A binder at this site on Dps, the DNA starvation/stationary phase protection protein of a Dehalococcoidia bacterium, faced a problem of mixed chemistry. The largely helical surface set aromatic and aliphatic side chains among charged ones, so the binder had to cover nonpolar patches without cutting nearby charges off from water or a partner. Every structure and binding outcome described here was computed, and none was measured.

The target sequence: MVTKTEILTAPVGALAAGRRAEIIAELNTNLAYLTDLHVSAKQAHWNVHGPNFVGLHGLFDTITFAARDYADLVAERVLALRGTAHGTIADVASMEEIRPFPTDEHGWEELTRAVRDRLITAAERMRLSATSTDDEQVTQDIYIEVIRGLEKWAWMLEAHLS

The starting binder, an 84-residue miniprotein: GDDDSWAEALAELRDDFIARYERKYNERRRRRRNGGGDDDDDLDDDELFEIFMEVMEELDDEWDRAWDRMAEREFGRRRRRRSS

The two are predicted to dock like this:
Amino acid sequence: MVTKTEILTAPVGALAAGRRAEIIAELNTNLAYLTDLHVSAKQAHWNVHGPNFVGLHGLFDTITFAARDYADLVAERVLALRGTAHGTIADVASMEEIRPFPTDEHGWEELTRAVRDRLITAAERMRLSATSTDDEQVTQDIYIEVIRGLEKWAWMLEAHLS
Amino acid sequence: GDDDSWAEALAELRDDFIARYERKYNERRRRRRNGGGDDDDDLDDDELFEIFMEVMEELDDEWDRAWDRMAEREFGRRRRRRSS
Repeated sequence: MVTKTEILTAPVGALAAGRRAEIIAELNTNLAYLTDLHVSAKQAHWNVHGPNFVGLHGLFDTITFAARDYADLVAERVLALRGTAHGTIADVASMEEIRPFPTDEHGWEELTRAVRDRLITAAERMRLSATSTDDEQVTQDIYIEVIRGLEKWAWMLEAHLS
Repeated sequence: GDDDSWAEALAELRDDFIARYERKYNERRRRRRNGGGDDDDDLDDDELFEIFMEVMEELDDEWDRAWDRMAEREFGRRRRRRSS
């Protein structure tokens, strides 16, 4: 297992400076998607009604904490590459590609779909990032680990939508 | 053909999930009826969630093994195994 210390301290000297900047920018884009997922899952956690309330209430909150942890991994890699992490609400709001979450929704099925869709979108974007990062394997390994989590949560939510 | 083995693995895991869930659901309903307290044919939300989590826990290793095979194919040997 790669430890958090190994992730944060892995050498950066093999990367050209321009390539390092590209990797940092991609990490920050993924950080924004994870930050959005975090707040969206929490919104769903607060507002869910209907059958399976206890199960989904707990599951959405678990996803909220997982998204925060994934964001930490990504942000800390930005810092290890000597970049600046950008994960404020304003940074997330500036991302035009992130669609609005249904903030007035209380229905369990609609909220489950909305959170599942965000998990899948974040995972699909991060798969593209991982595929394009063969030249920096520590960052790629972080992406693969986060994708595993995102897709497992999406699969769990999909099981509710049967 | 079917070149997307990950989609196949997820479908098989879903089928396995459904089968396990139905067995546990039916077993718990049978116990309620045998216990004589059948005022309601269905289990409550807490019981349904318990079954869900039990099945997810039972499938956790299988899910991770399927993931590891997909990740090796798609990303090469970049994954790491967490020691238990």

The binder began with two helices against the target. Its first helix reached target Glu151, Trp155 and Ala159, while the second ran from target Gly55 past Arg148 and Lys152 to Arg127 and Ile144. Each trial was compared with the parent sequence, meaning the best design up to that point.

In trial 1, L10W ranked lower than the parent sequence. Leu10, in the binder's first helix, had rested against target Trp155, and the new tryptophan met the same residue. Its larger ring found no additional partner and may have been awkward to accommodate. Leucine stayed.

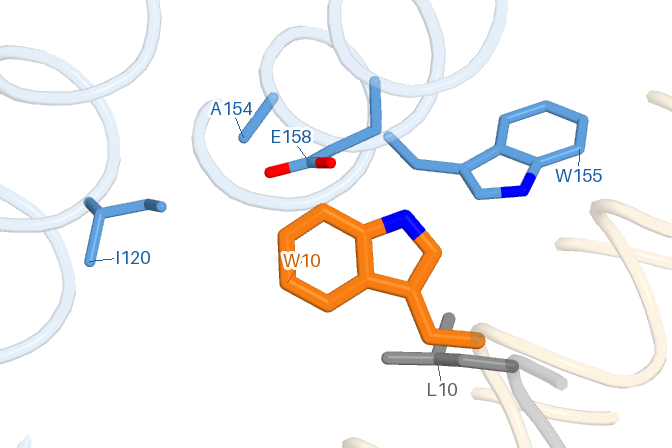
L10W near target Ile120, Ala154, Trp155 and Glu158, with the old side chain in gray, the new one in orange and target residues in blue. These views use one predicted model apiece and draw its polar contacts as dashes; the text follows the consensus of the predictions, so the two can differ.

R82L, in trial 2, left computed binding essentially unchanged. Position 82 lay in the binder's tail, where neither arginine nor leucine held a lasting contact with the target. Exchanging a charge for a hydrocarbon presumably mattered little away from the interface, and the mutation was not kept.

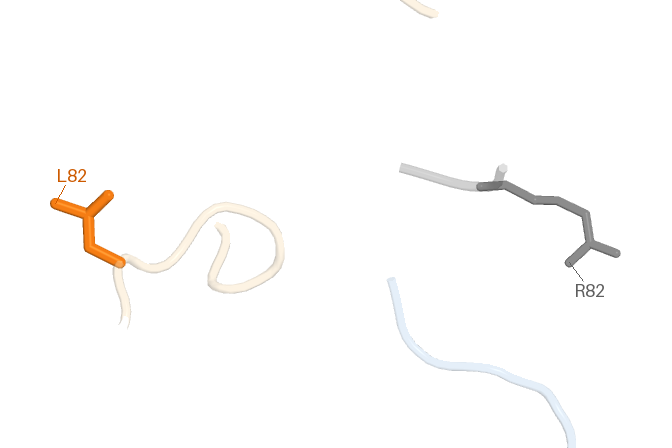
R82L, with the old binder laid onto the new pose and no target residue near enough to draw.

Trial 3 introduced R78Q, which performed on a par with the parent sequence in silico. Arg78, late in the second helix, had formed a salt bridge with target Asp134, hydrogen-bonded to Gln140 and leaned on Ile144. Glutamine maintained none of this, which suggested that these peripheral contacts were worth little, perhaps because water competes well for exposed polar groups. Arginine remained.

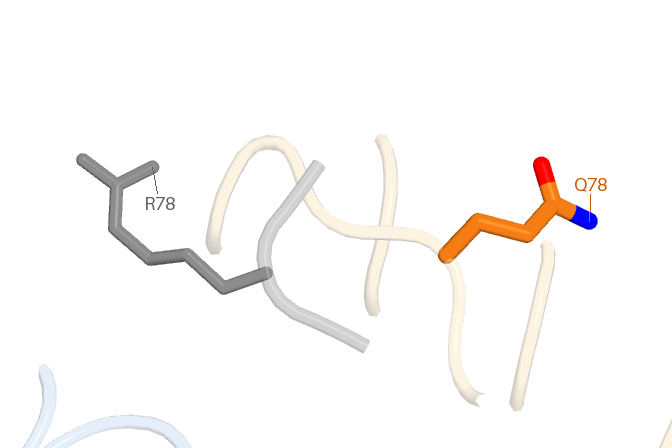
R78Q, with the old binder overlaid on the new pose and no target residue within drawing range.

With L10I in trial 4, the ranking held level. Isoleucine lay against target Trp155 as leucine had, and binder Leu59 also came into contact with that ring. Taken with L10W, this suggested that the position suited a medium aliphatic side chain, whatever its branching. The parent sequence was unchanged.

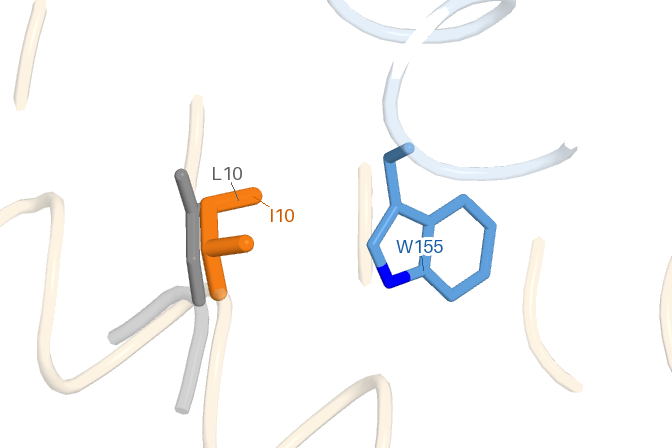
L10I beside target Trp155.

Computed binding went down with F75I in trial 5. Phe75, in the second helix, had spanned target Ala130 and Ile144, whereas isoleucine reached only Ile144. The salt bridge from binder Asp64 to target Lys152 also disappeared. The shorter side chain probably covered too little of this nonpolar patch, and phenylalanine was retained.

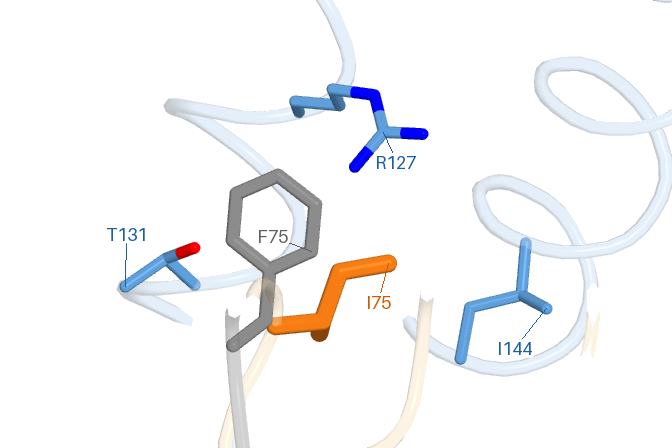
F75I near target Arg127, Thr131 and Ile144, with the old binder superposed on the new pose.

In trial 6, F17Y outperformed the parent sequence in silico. Both rings sat against target Ala159 from the binder's first helix, while binder Arg14 lost its contact with target Ser162 and binder Arg78 let go of target Gln140. These contacts did not explain the gain, although a hydroxyl could plausibly suit a spot close to the polar target His160. F17Y was carried forward.

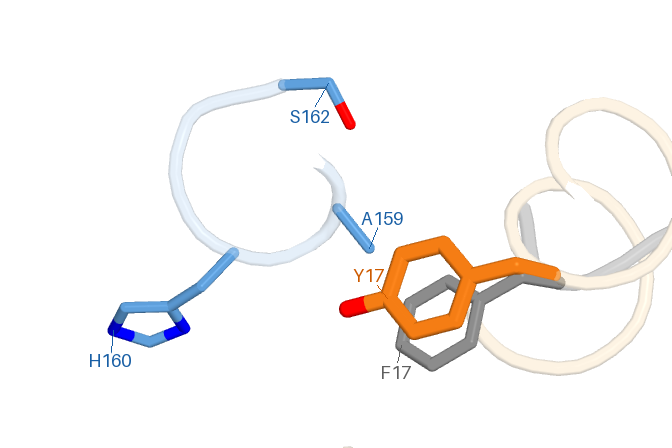
F17Y alongside target Ala159, His160 and Ser162.

Trial 7 combined F52T/M70W, and the pair ranked lower. Phe52, in the second helix, had contacted target Leu59, Met156 and His160. Threonine kept only Met156, while adding a hydrogen bond to the backbone of target Val54. Farther along the helix, tryptophan lay against target Arg127 just as Met70 had. Lost nonpolar coverage at position 52 was a plausible cause, but the two effects could not be separated. Neither mutation was kept.

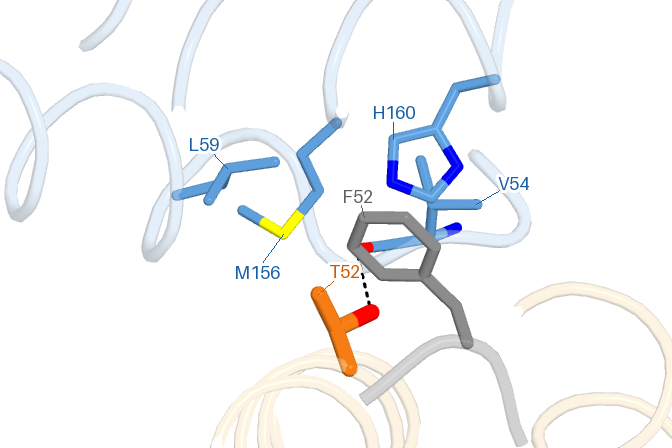
F52T among target Val54, Leu59, Met156 and His160.

F49Q/R78K underperformed in silico in trial 8. Phe49, in the second helix, had covered target Gly55 and Leu59, while glutamine only grazed those residues and Gly58. Binder Arg78 by now only brushed target Asp134, and lysine had no regular partner. Glycines leave a helix surface open to a flat ring, so the loss of phenylalanine looked the likelier cause. The pair was dropped.

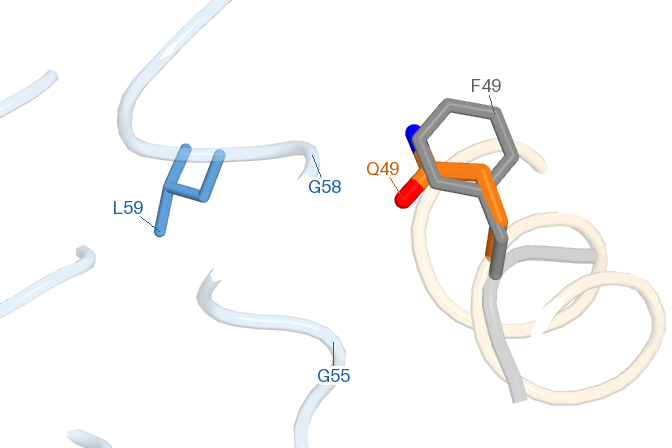
F49Q near target Gly55, Gly58 and Leu59, with the old binder laid over the new pose.

Trial 9 brought E74F, and computed binding went down. Glu74, in the second helix, had made a salt bridge with target Arg127, and phenylalanine found no stable contact in its place. The pairing of binder Asp64 with target Lys152 was lost as well. The arginine seemed better served by a carboxylate than by a ring, so glutamate stayed.

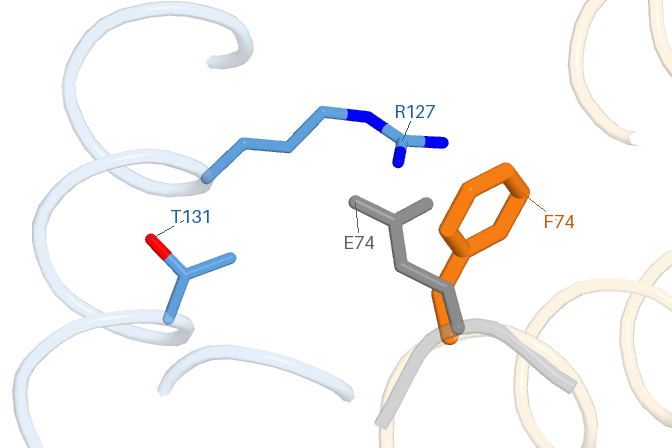
E74F near target Arg127 and Thr131.

R78K alone, in trial 10, made no appreciable difference to the ranking and was not adopted. Arginine's glancing contact with target Asp134 gave way to a lysine that stayed clear of the target. This agreed with R78Q and, since trial 8 had used the same parent sequence, pointed to F49Q as the source of that earlier decline.

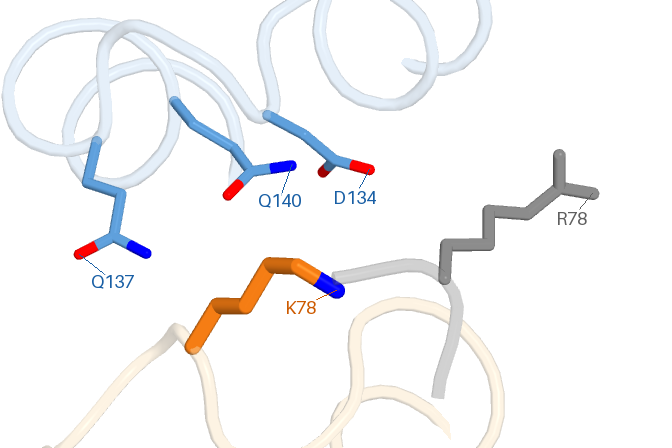
R78K near target Asp134, Gln137 and Gln140, with the old binder overlaid on the new pose.

In trial 11, R14T ranked lower. Arg14, in the first helix, had lightly touched target Trp155, Glu158 and Ser162. Threonine formed a hydrogen bond to Trp155, while binder Trp67 lost contact with target Glu151. The new bond may not have made up for removing a long, positive side chain near Glu158, though the contacts left the cause uncertain. Arginine was retained.

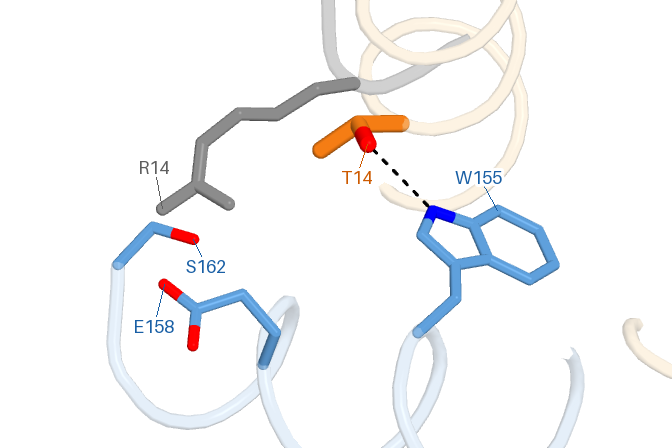
R14T beside target Trp155, Glu158 and Ser162.

Computed binding fell sharply with F52Y/F75H in trial 12. Tyrosine at binder position 52 kept target Leu59 but lost Met156 and His160. Histidine at 75 gave up target Ala130 and Ile144 and only skimmed Arg127 and Thr131, and the salt bridge from binder Asp64 to target Arg148 broke. Both mutations added polarity at largely nonpolar contacts, which may explain the size of the drop, but their shares were unknown. Both were discarded.

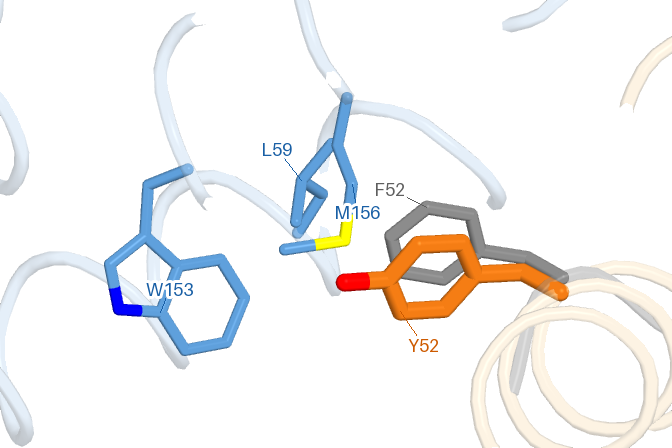
F52Y near target Leu59, Trp153 and Met156, with the old binder superposed on the new pose.

Trial 13 made W6L, which underperformed the parent sequence in silico. Trp6, early in the first helix, had only marginal contact with target Arg127 and Glu151, and leucine had none that persisted. So small a loss hardly accounted for the result. The indole may have helped position its neighbors, since binder Trp67 switched from lying against target Glu151 to hydrogen-bonding with it. Trp6 stayed.

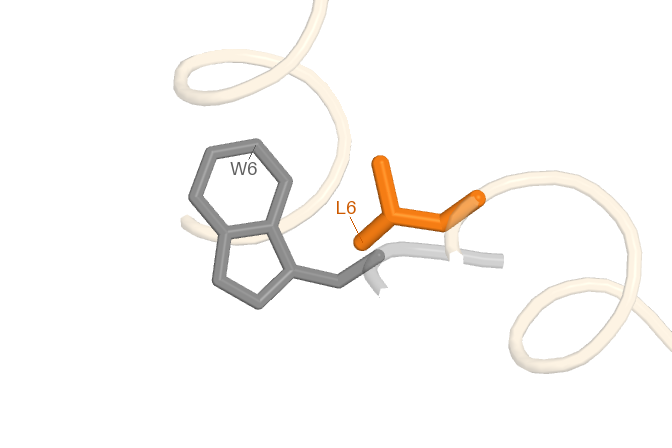
W6L, with the old binder laid onto the new pose and no target residue close enough to show.

With W67F in trial 14, computed binding went up. Trp67, in the second helix, had contacted target Ile144, Ile147, Arg148 and Glu151, and phenylalanine kept all but Glu151. No new contact accounted for the gain, but a smaller, wholly nonpolar ring may have fitted better between the isoleucines and the arginine's aliphatic stem. W67F joined F17Y in the parent sequence.

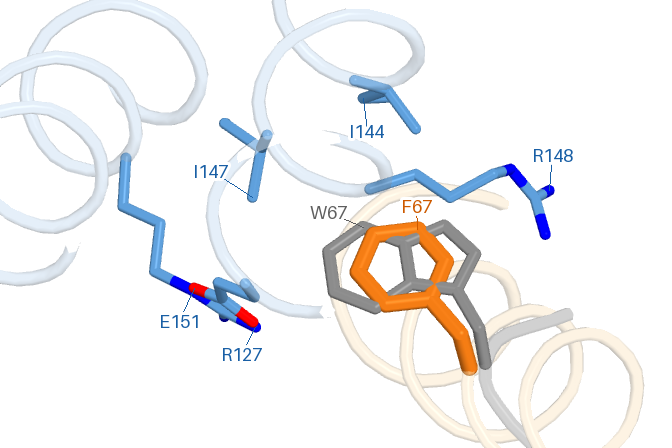
W67F among target Arg127, Ile144, Ile147, Arg148 and Glu151.

F52M/M56L ranked higher in trial 15. Methionine at binder position 52 preserved the contacts with target Leu59, Met156 and His160 and added Val54 and Gly55. One helical turn along, leucine kept target Met156 and exchanged Trp155 for Lys152 and Trp153. Binder Leu10 gained side-chain contact and a backbone hydrogen bond with target Trp155, although binder Phe49 left target Gly55 and Leu56. The aliphatic pair may have followed the surface more closely, but neither mutation could be credited alone. Both were carried forward.

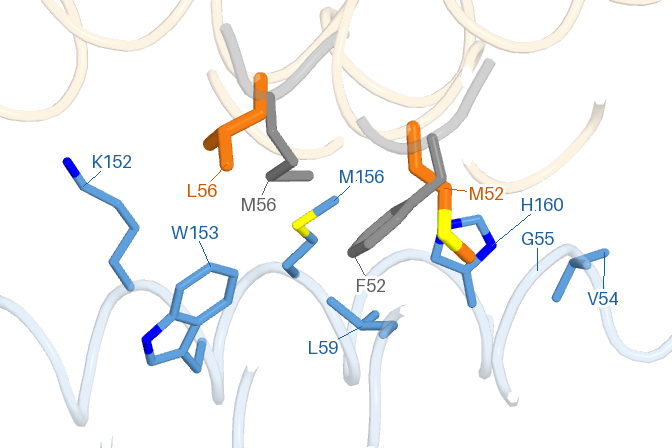
F52M/M56L against target Val54, Gly55, Leu59, Lys152, Trp153, Met156 and His160, with the old binder overlaid on the new pose.

In trial 16, W63E ranked far lower. Trp63, midway along the second helix, had lain across target Glu151, Lys152 and Trp155. With glutamate, the binder could not be placed reliably, so there were no new contacts to interpret. Removing a broad ring and bringing a negative charge close to Glu151 probably disrupted the center of the interface. Tryptophan was kept.

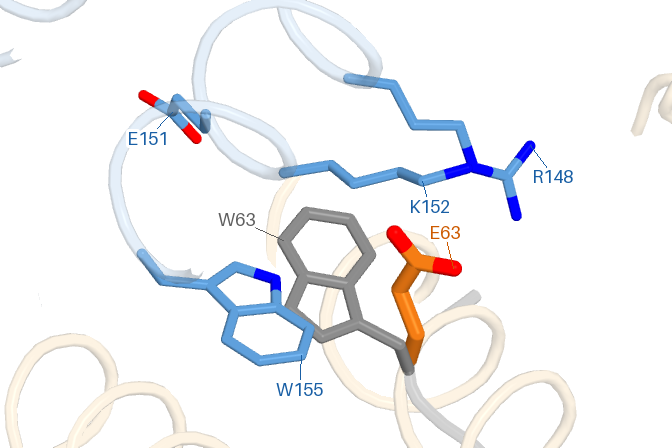
W63E near target Arg148, Glu151, Lys152 and Trp155.

The best design overall carried F17Y/F52M/M56L/W67F and ranked far higher than the starting binder. In its confidently predicted interface, Tyr17 lay against target Trp155, Met156 and Ala159 and hydrogen-bonded to His160.

Its sequence: GDDDSWAEALAELRDDYIARYERKYNERRRRRRNGGGDDDDDLDDDELFEIMMEVLEELDDEWDRAFDRMAEREFGRRRRRRSS

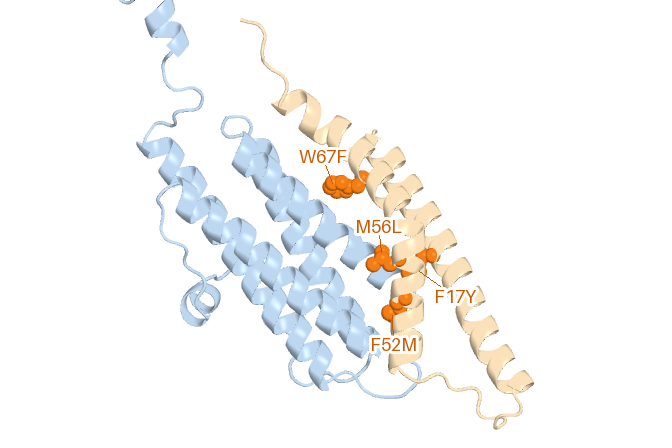
The whole final complex, with the target in pale blue, the binder in pale orange and side chains that differ from the start as orange spheres.

For this target, the predictions favored a nonpolar strip with acidic side chains alongside it. On the binder, that meant tryptophan at 63 and a medium aliphatic residue at 10 around target Trp155, tyrosine at 17 by target His160, and methionine at 52 together with leucine at 56 around target Met156. Phenylalanine was preferred at 49 against the glycine-bearing surface by target Leu59, and at 67 and 75 around target Ile144. Binder Glu74 was favored opposite target Arg127, while Asp60, Asp64 and Asp68 paired with target Lys152 and Arg148, though those aspartates were never varied. Binder Trp6 and Arg14 were worth keeping despite modest contacts, whereas positions 78 and 82 tolerated the changes tried. The predictions argued against extra bulk at 10, a smaller side chain at 75, replacing the acid at 74 with a ring, and putting polar residues in place of the interface aromatics at 49 and, above all, 63.